# Mutations at the interface between an antibody Fv and a bacterial DUF4911 protein

The target, a bacterial DUF4911 domain-containing protein, presents a site where aromatic and aliphatic side chains on helices lie beside charged, mostly acidic residues. A binder must cover the nonpolar surface while leaving the nearby charges either solvated or paired with suitable partners.

Target sequence: MKEEQAKPVEIWVLCKVEKPLIFFLRYTLESHEGLAVPTTLPGGEGLVRIYTEEGRRKELEELLEALKKEIGLDILEWGSW

Starting Fv: VH: QVQLVQSGAEVKKPGSSVKVSCKASGGTFSVLPLSWVRQAPGQGLEWMGWIIPSSGGTNYAQKFQGRVIITADESSNTAYMELNSLKSEDTAVYYCAKIIFRSIKVSGSSTLTISVIWGQGTMVTVSS VL: DIVLTQTPLSLPVSLGDQASISCRSSQSVDESDGYTFLHWYLQKPGQSPKLLIYKISNRASGVPDRFSGSGSGTDFTLKISRVEAEDLGVYFCSQDNFPEGTTFGAGTKLELK

Co-folded model of the target and the binder:
């Protein structure tokens, strides 16, 4: 039984941010409907992996660049499935 | 250099509403919270709620739930607090306050610094 | 539903005295959760509050080193090593929690004897 055939999440970006700022990062991403799925990594202080479609990569990059300036987010690496 | 400039003092009758504005100058509204805090004459500080201006998301103190509406207009860098069904005990100075987090790296270590910018306050007087 | 209890509510001092103000939280403050922070403010007459100490013990920019904060769990203290006239006013502790909001203590008035 497959209740959902989610669109494949093709790419991801690994970011680092101070722990209290994770809330604001997630809140901002979730307000951009369908843009990205953030996951906080266990064991890492402030590490967040953000999943998105290739077609939404540019929009996510622009948002993350704004967040670098505003909350000190570090973009560490991009990857793919 | 960010400053928060609030609208002017208001005198209101019981049962009416007030809407106070808070404009950021010298900077931009952001993903960081802006709070509204009030202080009745001779009394302490009372948090009313916060808004994240970029998303419009809010959270209100239980005491004000149902009476307060906090909004933001990101294009004008202005937040608003509307308080309805005014009573004499709502007479207070109303402040907006914005929390600024900064991550500073020194020798590979990062440190979270916090600053808070307050508006000048808006006196709202509720009297018959 | 967090309550911050400050003691004393009024603290008369002479200039040059050491002053100590207590803030007790109804729930433990664990800043390592990344969402809960304890701060201290000073409000001088006719002015907006000013942040003095953030995250229990960190002095805000421009705050003299005669101010210090300490504590853990439910018990927190603000100390002024040598009170100066510019230190007079009302001190508030606060606890921020970023989904829940902010709570303030009732304030401690630091005033001359």
């Amino acid at each position: 039984m497959k209740e959902e055939q989610a669109k494949p999440v093709e790419i991801w970006v690994l970011c680092k941010v101070e722990k209290p700022l994770i809330f604001f990062l997630r809140y901002t991403l979730e307000s951009h409907e369908g843009l990205a799925v953030p996951t906080t990594l266990p064991g890492g202080e402030g590490l967040v992996r953000i999943y998105t479609e290739e077609g939404r990569r540019k929009e996510l990059e622009e948002l993350l660049e704004a967040l670098k300036k505003e909350i000190g987010l570090d973009i560490l690496e991009w990857g793919s499935w | 250099q960010v400053q928060l400039v609030q609208s002017g003092a208001e005198v209101k009758k019981p049962g009416s509403s007030v809407k106070v504005s808070c404009k950021a100058s010298g900077g931009t509204f952001s993903v960081l919270p802006l709070s509204w805090v009030r202080q009745a004459p001779g009394q302490g500080l009372e948090w009313m709620g916060w808004i994240i201006p970029s998303s419009g998301g809010t959270n209100y103190a239980q005491k004000f739930q149902g009476r307060v509406i906090i909004t933001a207009d990101e294009s004008s860098n202005t937040a608003y607090m509307e308080l309805n069904s005014l009573k004499s005990e709502d007479t207070a100075v109303y402040y907006c306050a914005k929390i600024i987090f900064r991550s500073i790296k020194v020798s590979g270590s990062s440190t979270l610094t916090i600053s808070v910018i307050w508006g000048q306050g808006t006196m709202v007087t509720v009297s018959s | 539903d967090i309550v911050l209890t400050q003691t004393p509510l009024s603290l008369p001092v002479s200039l040059g005295d050491q002053a100590s103000i207590s803030c007790r939280s109804s729930q433990s403050v664990d800043e390592s959760d990344g969402y809960t922070f304890l701060h201290w403010y000073l409000q001088k007459p006719g002015q907006s509050p000013k942040l003095l100490i953030y995250k229990i013990s960190n002095r805000a920019s421009g705050v003299p080193d005669r101010f210090s904060g300490s504590g853990s769990g439910t018990d927190f203290t603000l100390k002024i090593s040598r009170v100066e006239a510019e230190d007079l006013g009302v001190y508030f502790c606060s606890q921020d929690n970023f989904p829940e909001g902010t709570t303030f203590g009732a304030g401690t008035k630091l005033e001359l004897k």

All structures and binding outcomes described here come from computation, and none has been measured. Numbering is sequential along each chain rather than by an antibody convention. Each mutant is built from and compared with the reference, the best design at that point.

## CDR-H2 and the surface around target Y27

After heavy-chain I52Y in CDR-H2, the predicted affinity for the target is lower. In the starting Fv, the isoleucine rests against target F24 and Y27. The mutant cannot be placed reliably, so its contacts are unknown, although a long, rigid phenol may fit poorly where a compact aliphatic group meets these rings.

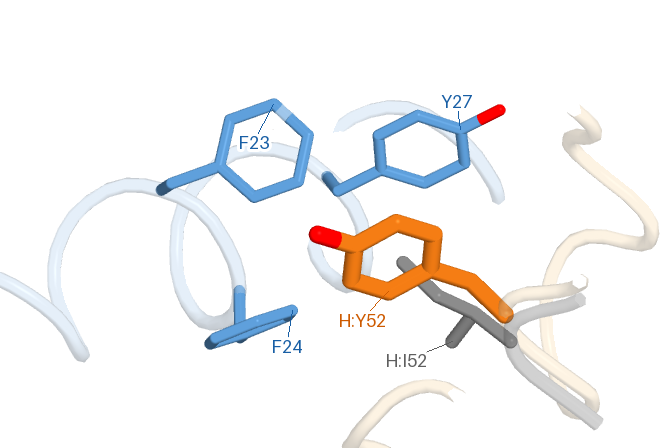
Heavy-chain I52Y is overlaid on the reference pose near target F23, F24 and Y27, with the old side chain gray, the new one orange and target residues blue. In every panel, a dashed line is a polar contact in that particular model; the description keeps to bonds found in a majority of the models.

With heavy-chain S55Y, further along the same loop, modelled binding is worse than that of the reference. The serine lies against target S31, whereas the tyrosine mutant has no dependable pose. Limited room for a ring is one possible cause. The starting Fv remains the reference.

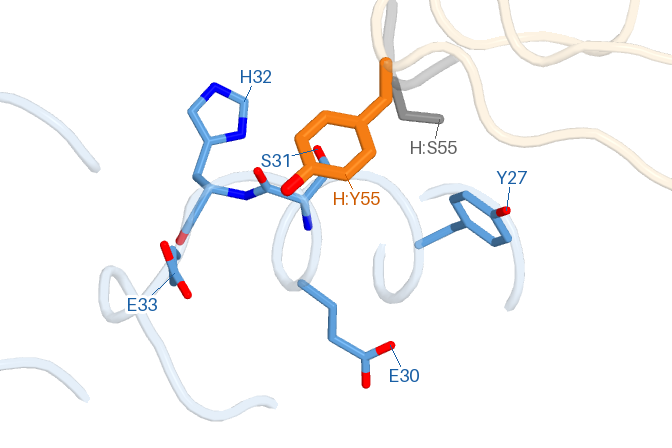
Heavy-chain S55Y is overlaid on the reference pose beside target Y27, S31 and H32.

## CDR-L1 and the patch around target P20

On this prediction, light-chain Y35W in CDR-L1 would make binding much stronger. The tyrosine contacts target F23, while the tryptophan lies against target L21 and F24 and forms a main-chain hydrogen bond with the backbone of target P20. The larger indole plausibly covers this nonpolar patch more completely.

The heavy chain also adjusts. Its F101 gains contact with target I71 and a backbone-to-backbone hydrogen bond with target E70, and its W50 meets target Y27. Heavy-chain I52 and L112 lose contact with target F24 and P20, respectively. The benefit may therefore come partly from a reseating of the Fv. This mutant becomes the reference.

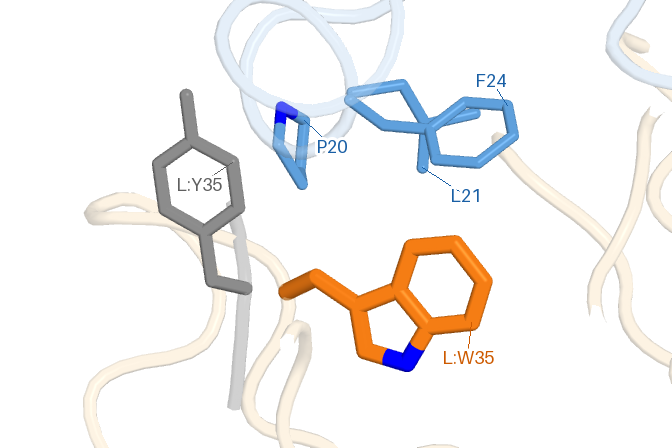
Light-chain Y35W is shown with target P20, L21 and F24, with the earlier binder overlaid on the new pose.

## The rim near target H32 and E70

After heavy-chain S54Q in CDR-H2 and light-chain F37K in CDR-L1, the computed affinity is lower. The serine only grazes target H32, and the glutamine reaches it with a hydrogen bond. The lysine, however, finds no stable partner where the phenylalanine had covered target P20. Despite some new contacts elsewhere, the backbone bond from heavy-chain F101 to target E70 is lost, as is a salt bridge from heavy-chain K105 to target D74. These losses may outweigh the gains, but the effects of the two mutations cannot be separated.

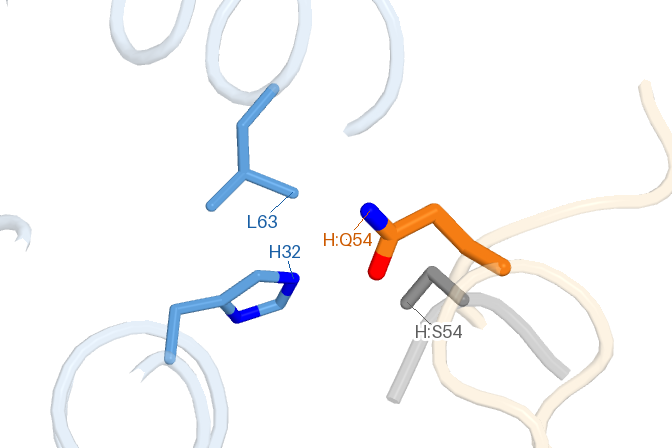
Heavy-chain S54Q is shown beside target H32 and L63.

With heavy-chain S30D in CDR-H1 and heavy-chain S54W in CDR-H2, predicted binding is far worse than that of the reference. Heavy-chain S30 hydrogen-bonds to target E70 through both backbone and side chain, so aspartate would replace a donor with a like charge beside the glutamate. Tryptophan also adds considerable bulk near target H32. No reliable pose emerges, and either explanation remains an inference.

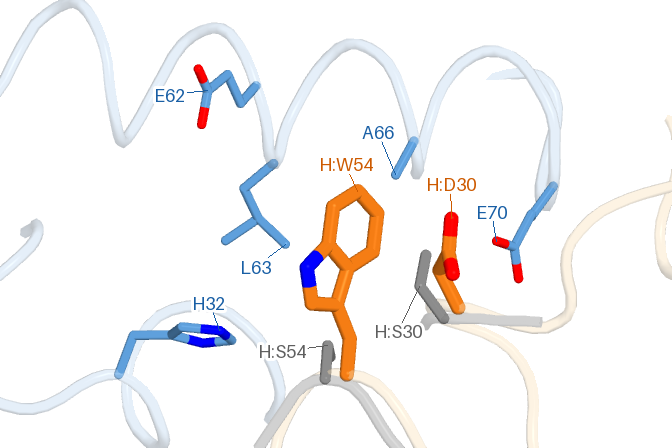
Heavy-chain S30D and S54W are overlaid on the reference pose near target H32, L63 and E70.

Heavy-chain T28S in CDR-H1 together with light-chain P99G in CDR-L3 is expected to make binding much weaker. The serine keeps the threonine's contact with target E70 and adds a hydrogen bond, while the glycine gives up the proline's contact with target F23. CDR-H2 gains hydrogen bonds to target S31 and H32, but heavy-chain L32 leaves target I71, and heavy-chain F101 loses its backbone bond. Exchanging rigid proline for flexible glycine may loosen CDR-L3, although this mutant does not isolate that change.

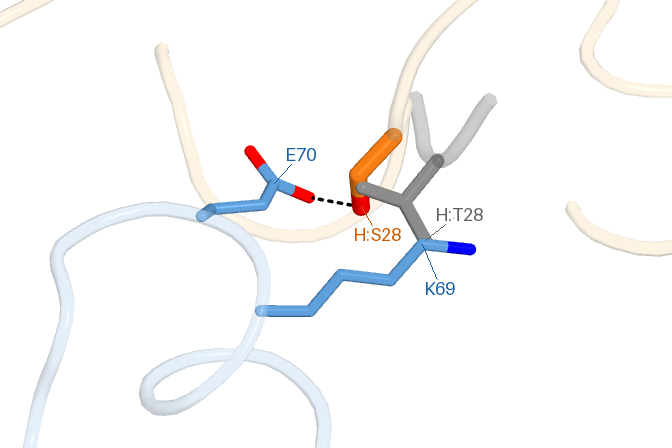
Heavy-chain T28S is shown with target K69 and E70.

## The nonpolar surface from target P20 to I71

After heavy-chain F101L in CDR-H3, the modelled affinity is much lower. The phenylalanine contacts target L21 and I71, with its backbone bonded to that of target E70. Leucine retains the nonpolar contacts and adds target F24, but lacks the backbone bond. Light-chain W35 also loses its bond to target P20 and its contact with target L21. The ring may thus help position neighboring loops in a way that hydrophobicity alone does not.

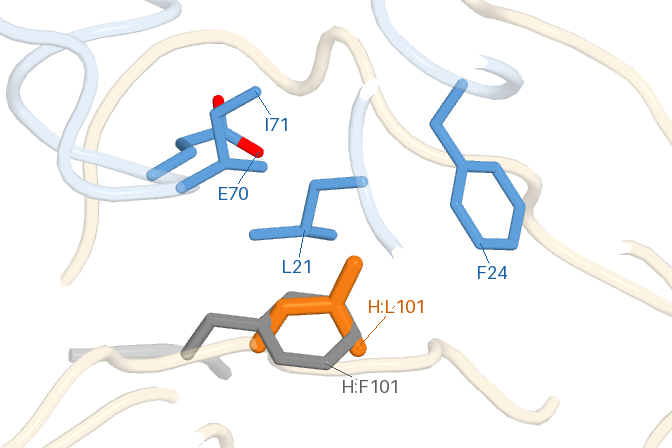
Heavy-chain F101L is shown among target L21, F24, E70 and I71.

With heavy-chain V31L in CDR-H1 and light-chain W35I in CDR-L1, computed binding is far worse than that of the reference. The valine sits against target A66, L67 and E70, and the tryptophan covers target L21 and F24. The mutant yields no trustworthy pose. A longer side chain could crowd the first site, and a smaller one could underfill the second.

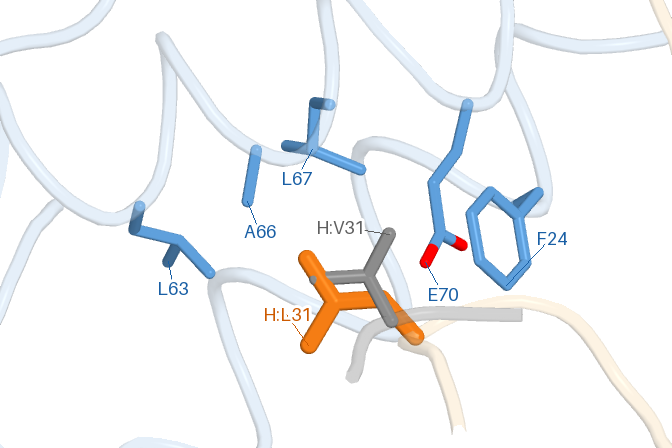
Heavy-chain V31L is shown near target A66, L67 and E70.

On this prediction, light-chain F98L in CDR-L3 would make binding much weaker. The phenylalanine touches an aromatic cluster formed by target F23, F24 and Y27, whereas leucine no longer reaches F24. CDR-H3 also loses polar links to target E18, E70 and D74. A flat ring spanning the cluster appears to support the alignment of the wider interface.

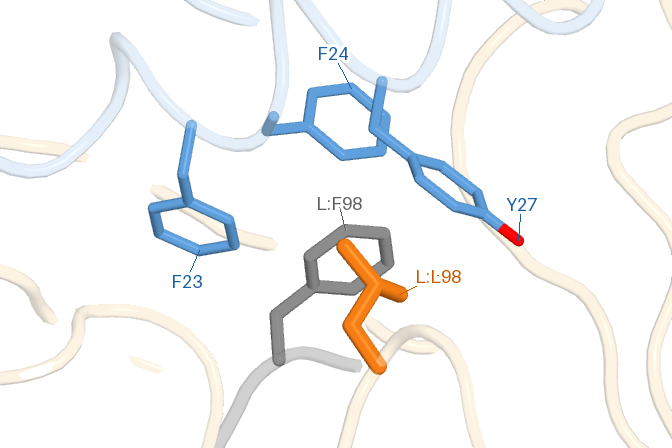
Light-chain F98L is shown against target F23, F24 and Y27.

After heavy-chain L112F in CDR-H3 and light-chain F98Y in CDR-L3, the expected affinity is much lower. In the reference, the leucine lies against target E18 and L21, and the phenylalanine meets the aromatic cluster. Both mutations add volume, and the tyrosine hydroxyl could be costly to bury without a partner. With no reliable pose, the contacts cannot establish the cause.

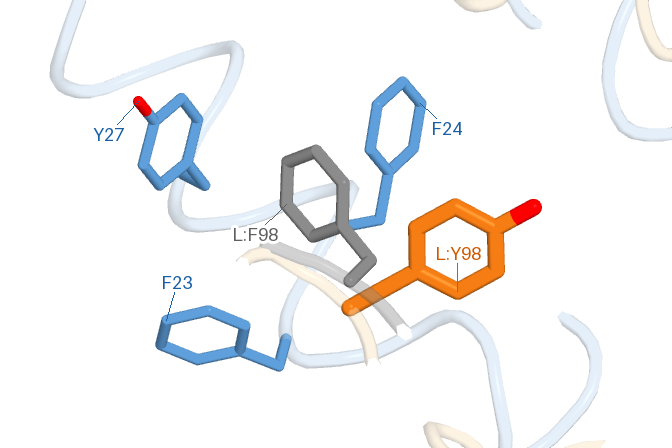
Light-chain F98Y is overlaid on the reference pose beside target F23, F24 and Y27.

With heavy-chain V31I alone, predicted binding is far worse than that of the reference. The valine combines its contacts on target A66, L67 and E70 with a backbone hydrogen bond to that glutamate. Isoleucine preserves the beta branch and adds just one carbon, yet the complex can no longer be modelled with confidence. This suggests a tight fit against the helix, consistent with the earlier mutant carrying leucine here.

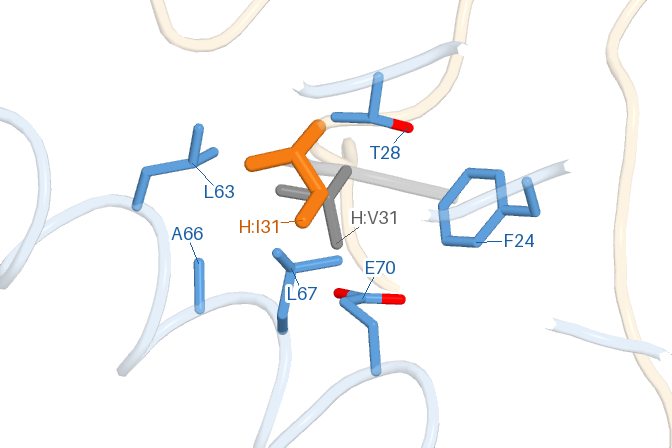
Heavy-chain V31I is shown with target F24, A66, L67 and E70.

Light-chain F37Y in CDR-L1 is computed to make binding much weaker. The phenylalanine rests on target P20, which the tyrosine only skims. The backbone bonds from light-chain W35 to target P20 and from heavy-chain F101 to target E70 disappear, although contacts form with target Y27, S31 and H32. The added hydroxyl may displace the ring and shift the Fv with it.

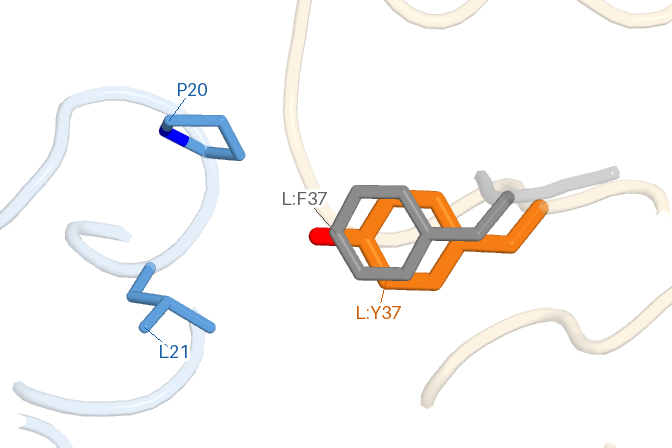
Light-chain F37Y is shown beside target P20 and L21.

After heavy-chain F101L and S110Y, both in CDR-H3, the predicted affinity is much lower. The leucine contacts target L21 and F24 but lacks the phenylalanine's links to target E70 and I71. The tyrosine leans on target E18 without reproducing the serine's hydrogen bond. Heavy-chain S103 also loses its hydrogen bond to that glutamate, and the salt bridge to target D74 breaks. Because F101L is already strongly unfavorable alone, the contribution of S110Y is uncertain.

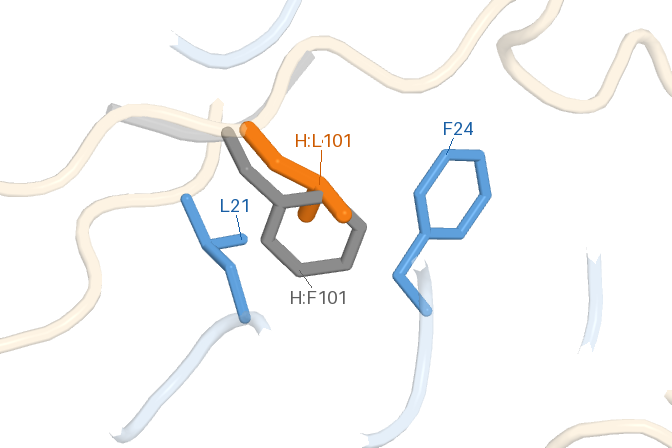
Heavy-chain F101L is shown with target L21 and F24, with the earlier binder overlaid on the new pose.

With light-chain W35L, modelled binding is far worse than that of the reference. Leucine contacts target F23, as the original tyrosine does, and forfeits the tryptophan's interactions with target P20, L21 and F24. Heavy-chain F101 also loses its hold on target E70 and I71. Taken with the tyrosine and isoleucine variants, this suggests that the size and shape of the indole matter. The reference still carries only light-chain Y35W.

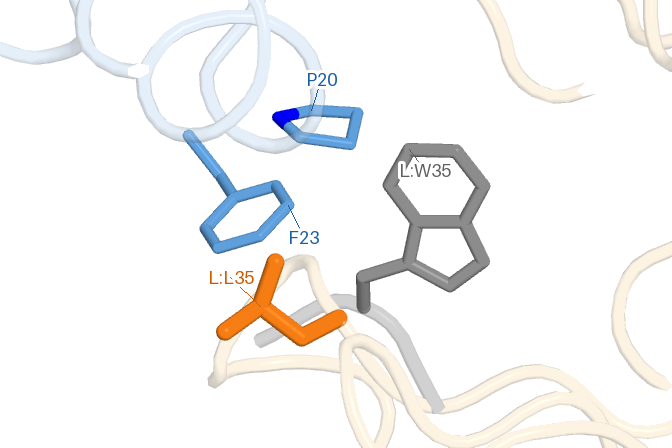
Light-chain W35L is shown with target P20 and F23, with the earlier binder overlaid on the new pose.

## The heavy-chain loops and the charged border

On this prediction, heavy-chain S54F in CDR-H2 together with heavy-chain S103R in CDR-H3 would make binding stronger. The phenylalanine settles against target H32 and L63, where serine makes only marginal contact with the histidine. The arginine replaces a hydrogen bond to target E18 with salt bridges to target E18 and D74, and it bonds to the backbone of target G72. It also approaches the like charge of target K16, and heavy-chain I52 loses contact with target Y27.

Added nonpolar burial and charge pairing plausibly outweigh these costs, though neither mutation is tested alone. The earlier glutamine and tryptophan at heavy-chain position 54 have different partner mutations, so they do not establish a preference there. This double mutant becomes the reference.

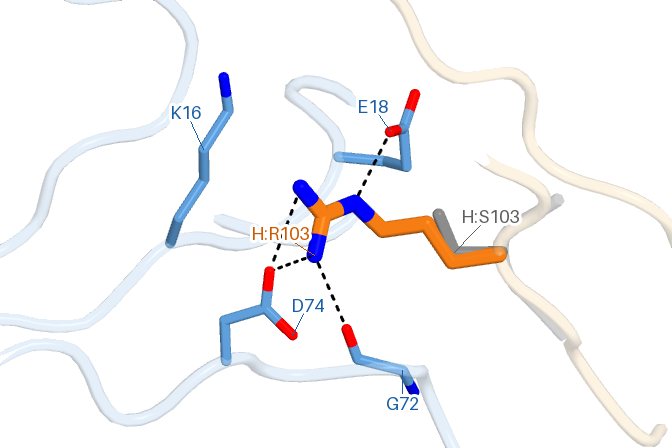
Heavy-chain S103R is shown among target K16, E18, G72 and D74.

After heavy-chain V31S in CDR-H1, the computed affinity is lower. Serine hydrogen-bonds to target E70 through its backbone and side chain but gives up the valine's packing against target A66, L67 and E70. Heavy-chain I52 regains target Y27, and heavy-chain R103 bonds to the backbone of target K16. These additions apparently fail to repay the lost burial, and valine is retained.

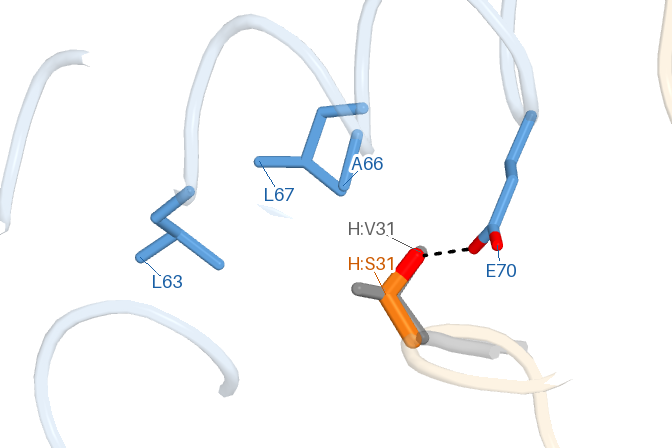
Heavy-chain V31S is shown near target L63, A66, L67 and E70.

With heavy-chain L32G in CDR-H1 and heavy-chain G57E in CDR-H2, predicted binding is better than that of the reference. The new glycine gives up the leucine's packing against target F24, E70 and I71 and instead offers a backbone hydrogen bond to E70. Heavy-chain T28 gains contact with target K69 and a hydrogen bond to target E70, while heavy-chain S30 loses its side-chain bond. The new glutamate, at a position with no steady contact before, lies against target Y27 and hydrogen-bonds to it. Glycine may let CDR-H1 close around the target carboxylate, and glutamate suits a tyrosine hydroxyl, but their shares are unresolved. Both mutations are kept.

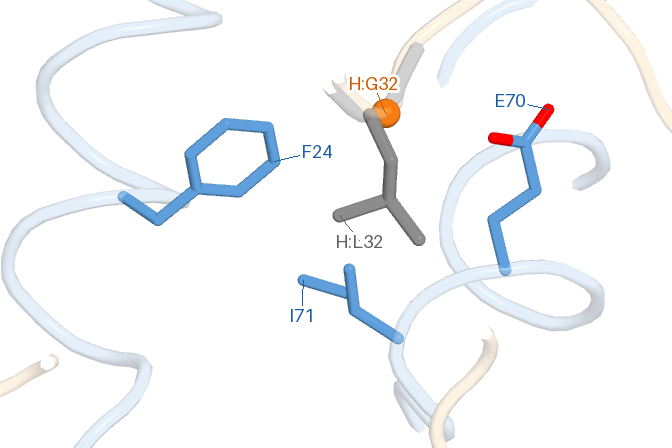
Heavy-chain L32G is shown with target F24, E70 and I71.

## The assembled interface

The best design overall combines light-chain Y35W with heavy-chain L32G, S54F, G57E and S103R. Its interface is modelled with confidence, and its predicted binding is far stronger than that of the starting Fv.

Final Fv: VH: QVQLVQSGAEVKKPGSSVKVSCKASGGTFSVGPLSWVRQAPGQGLEWMGWIIPFSGETNYAQKFQGRVIITADESSNTAYMELNSLKSEDTAVYYCAKIIFRRIKVSGSSTLTISVIWGQGTMVTVSS VL: DIVLTQTPLSLPVSLGDQASISCRSSQSVDESDGWTFLHWYLQKPGQSPKLLIYKISNRASGVPDRFSGSGSGTDFTLKISRVEAEDLGVYFCSQDNFPEGTTFGAGTKLELK

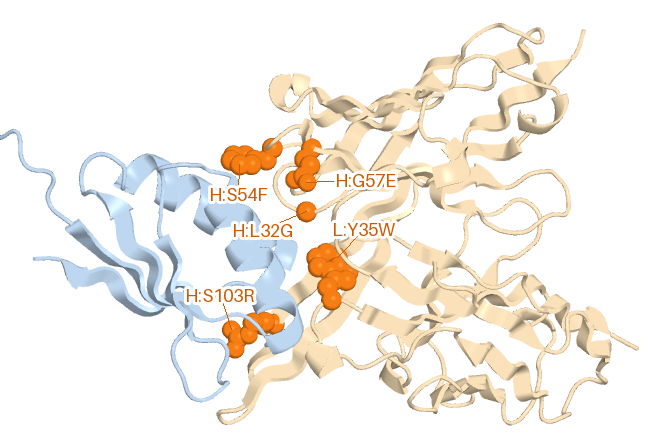
The final complex is shown with the target pale blue, the binder pale orange and the side chains that differ from the start as orange spheres.

Over the nonpolar center of this target, the predictions favor aromatic side chains of particular shapes. Light-chain W35 covers target L21 and F24, light-chain F37 meets target P20, light-chain F98 spans target F23, F24 and Y27, and heavy-chain F101 bridges target L21 and I71. The backbone bonds made by light-chain W35 and heavy-chain F101 accompany the preferred arrangement. Against target A66 and L67, heavy-chain position 31 favors valine, which appears large enough to pack and small enough to fit.

At the acidic border, the predictions favor hydrogen-bond donors and positive charge. The backbone of heavy-chain residues 29 to 32 engages target E70, which also pairs with heavy-chain K98. Heavy-chain R103, K105 and S110 serve target E18 and D74. Phenylalanine at heavy-chain position 54 and glutamate at 57 reach target H32 and Y27, although they, like heavy-chain R103 and G32, are supported only as members of pairs.

The predictions disfavor replacing the central rings with leucine, adding a hydroxyl at light-chain position 37, placing tyrosine at heavy-chain position 52 or 55, and making heavy-chain V31 larger or polar. New peripheral contacts are not expected to compensate when the central packing and backbone bonds are disturbed.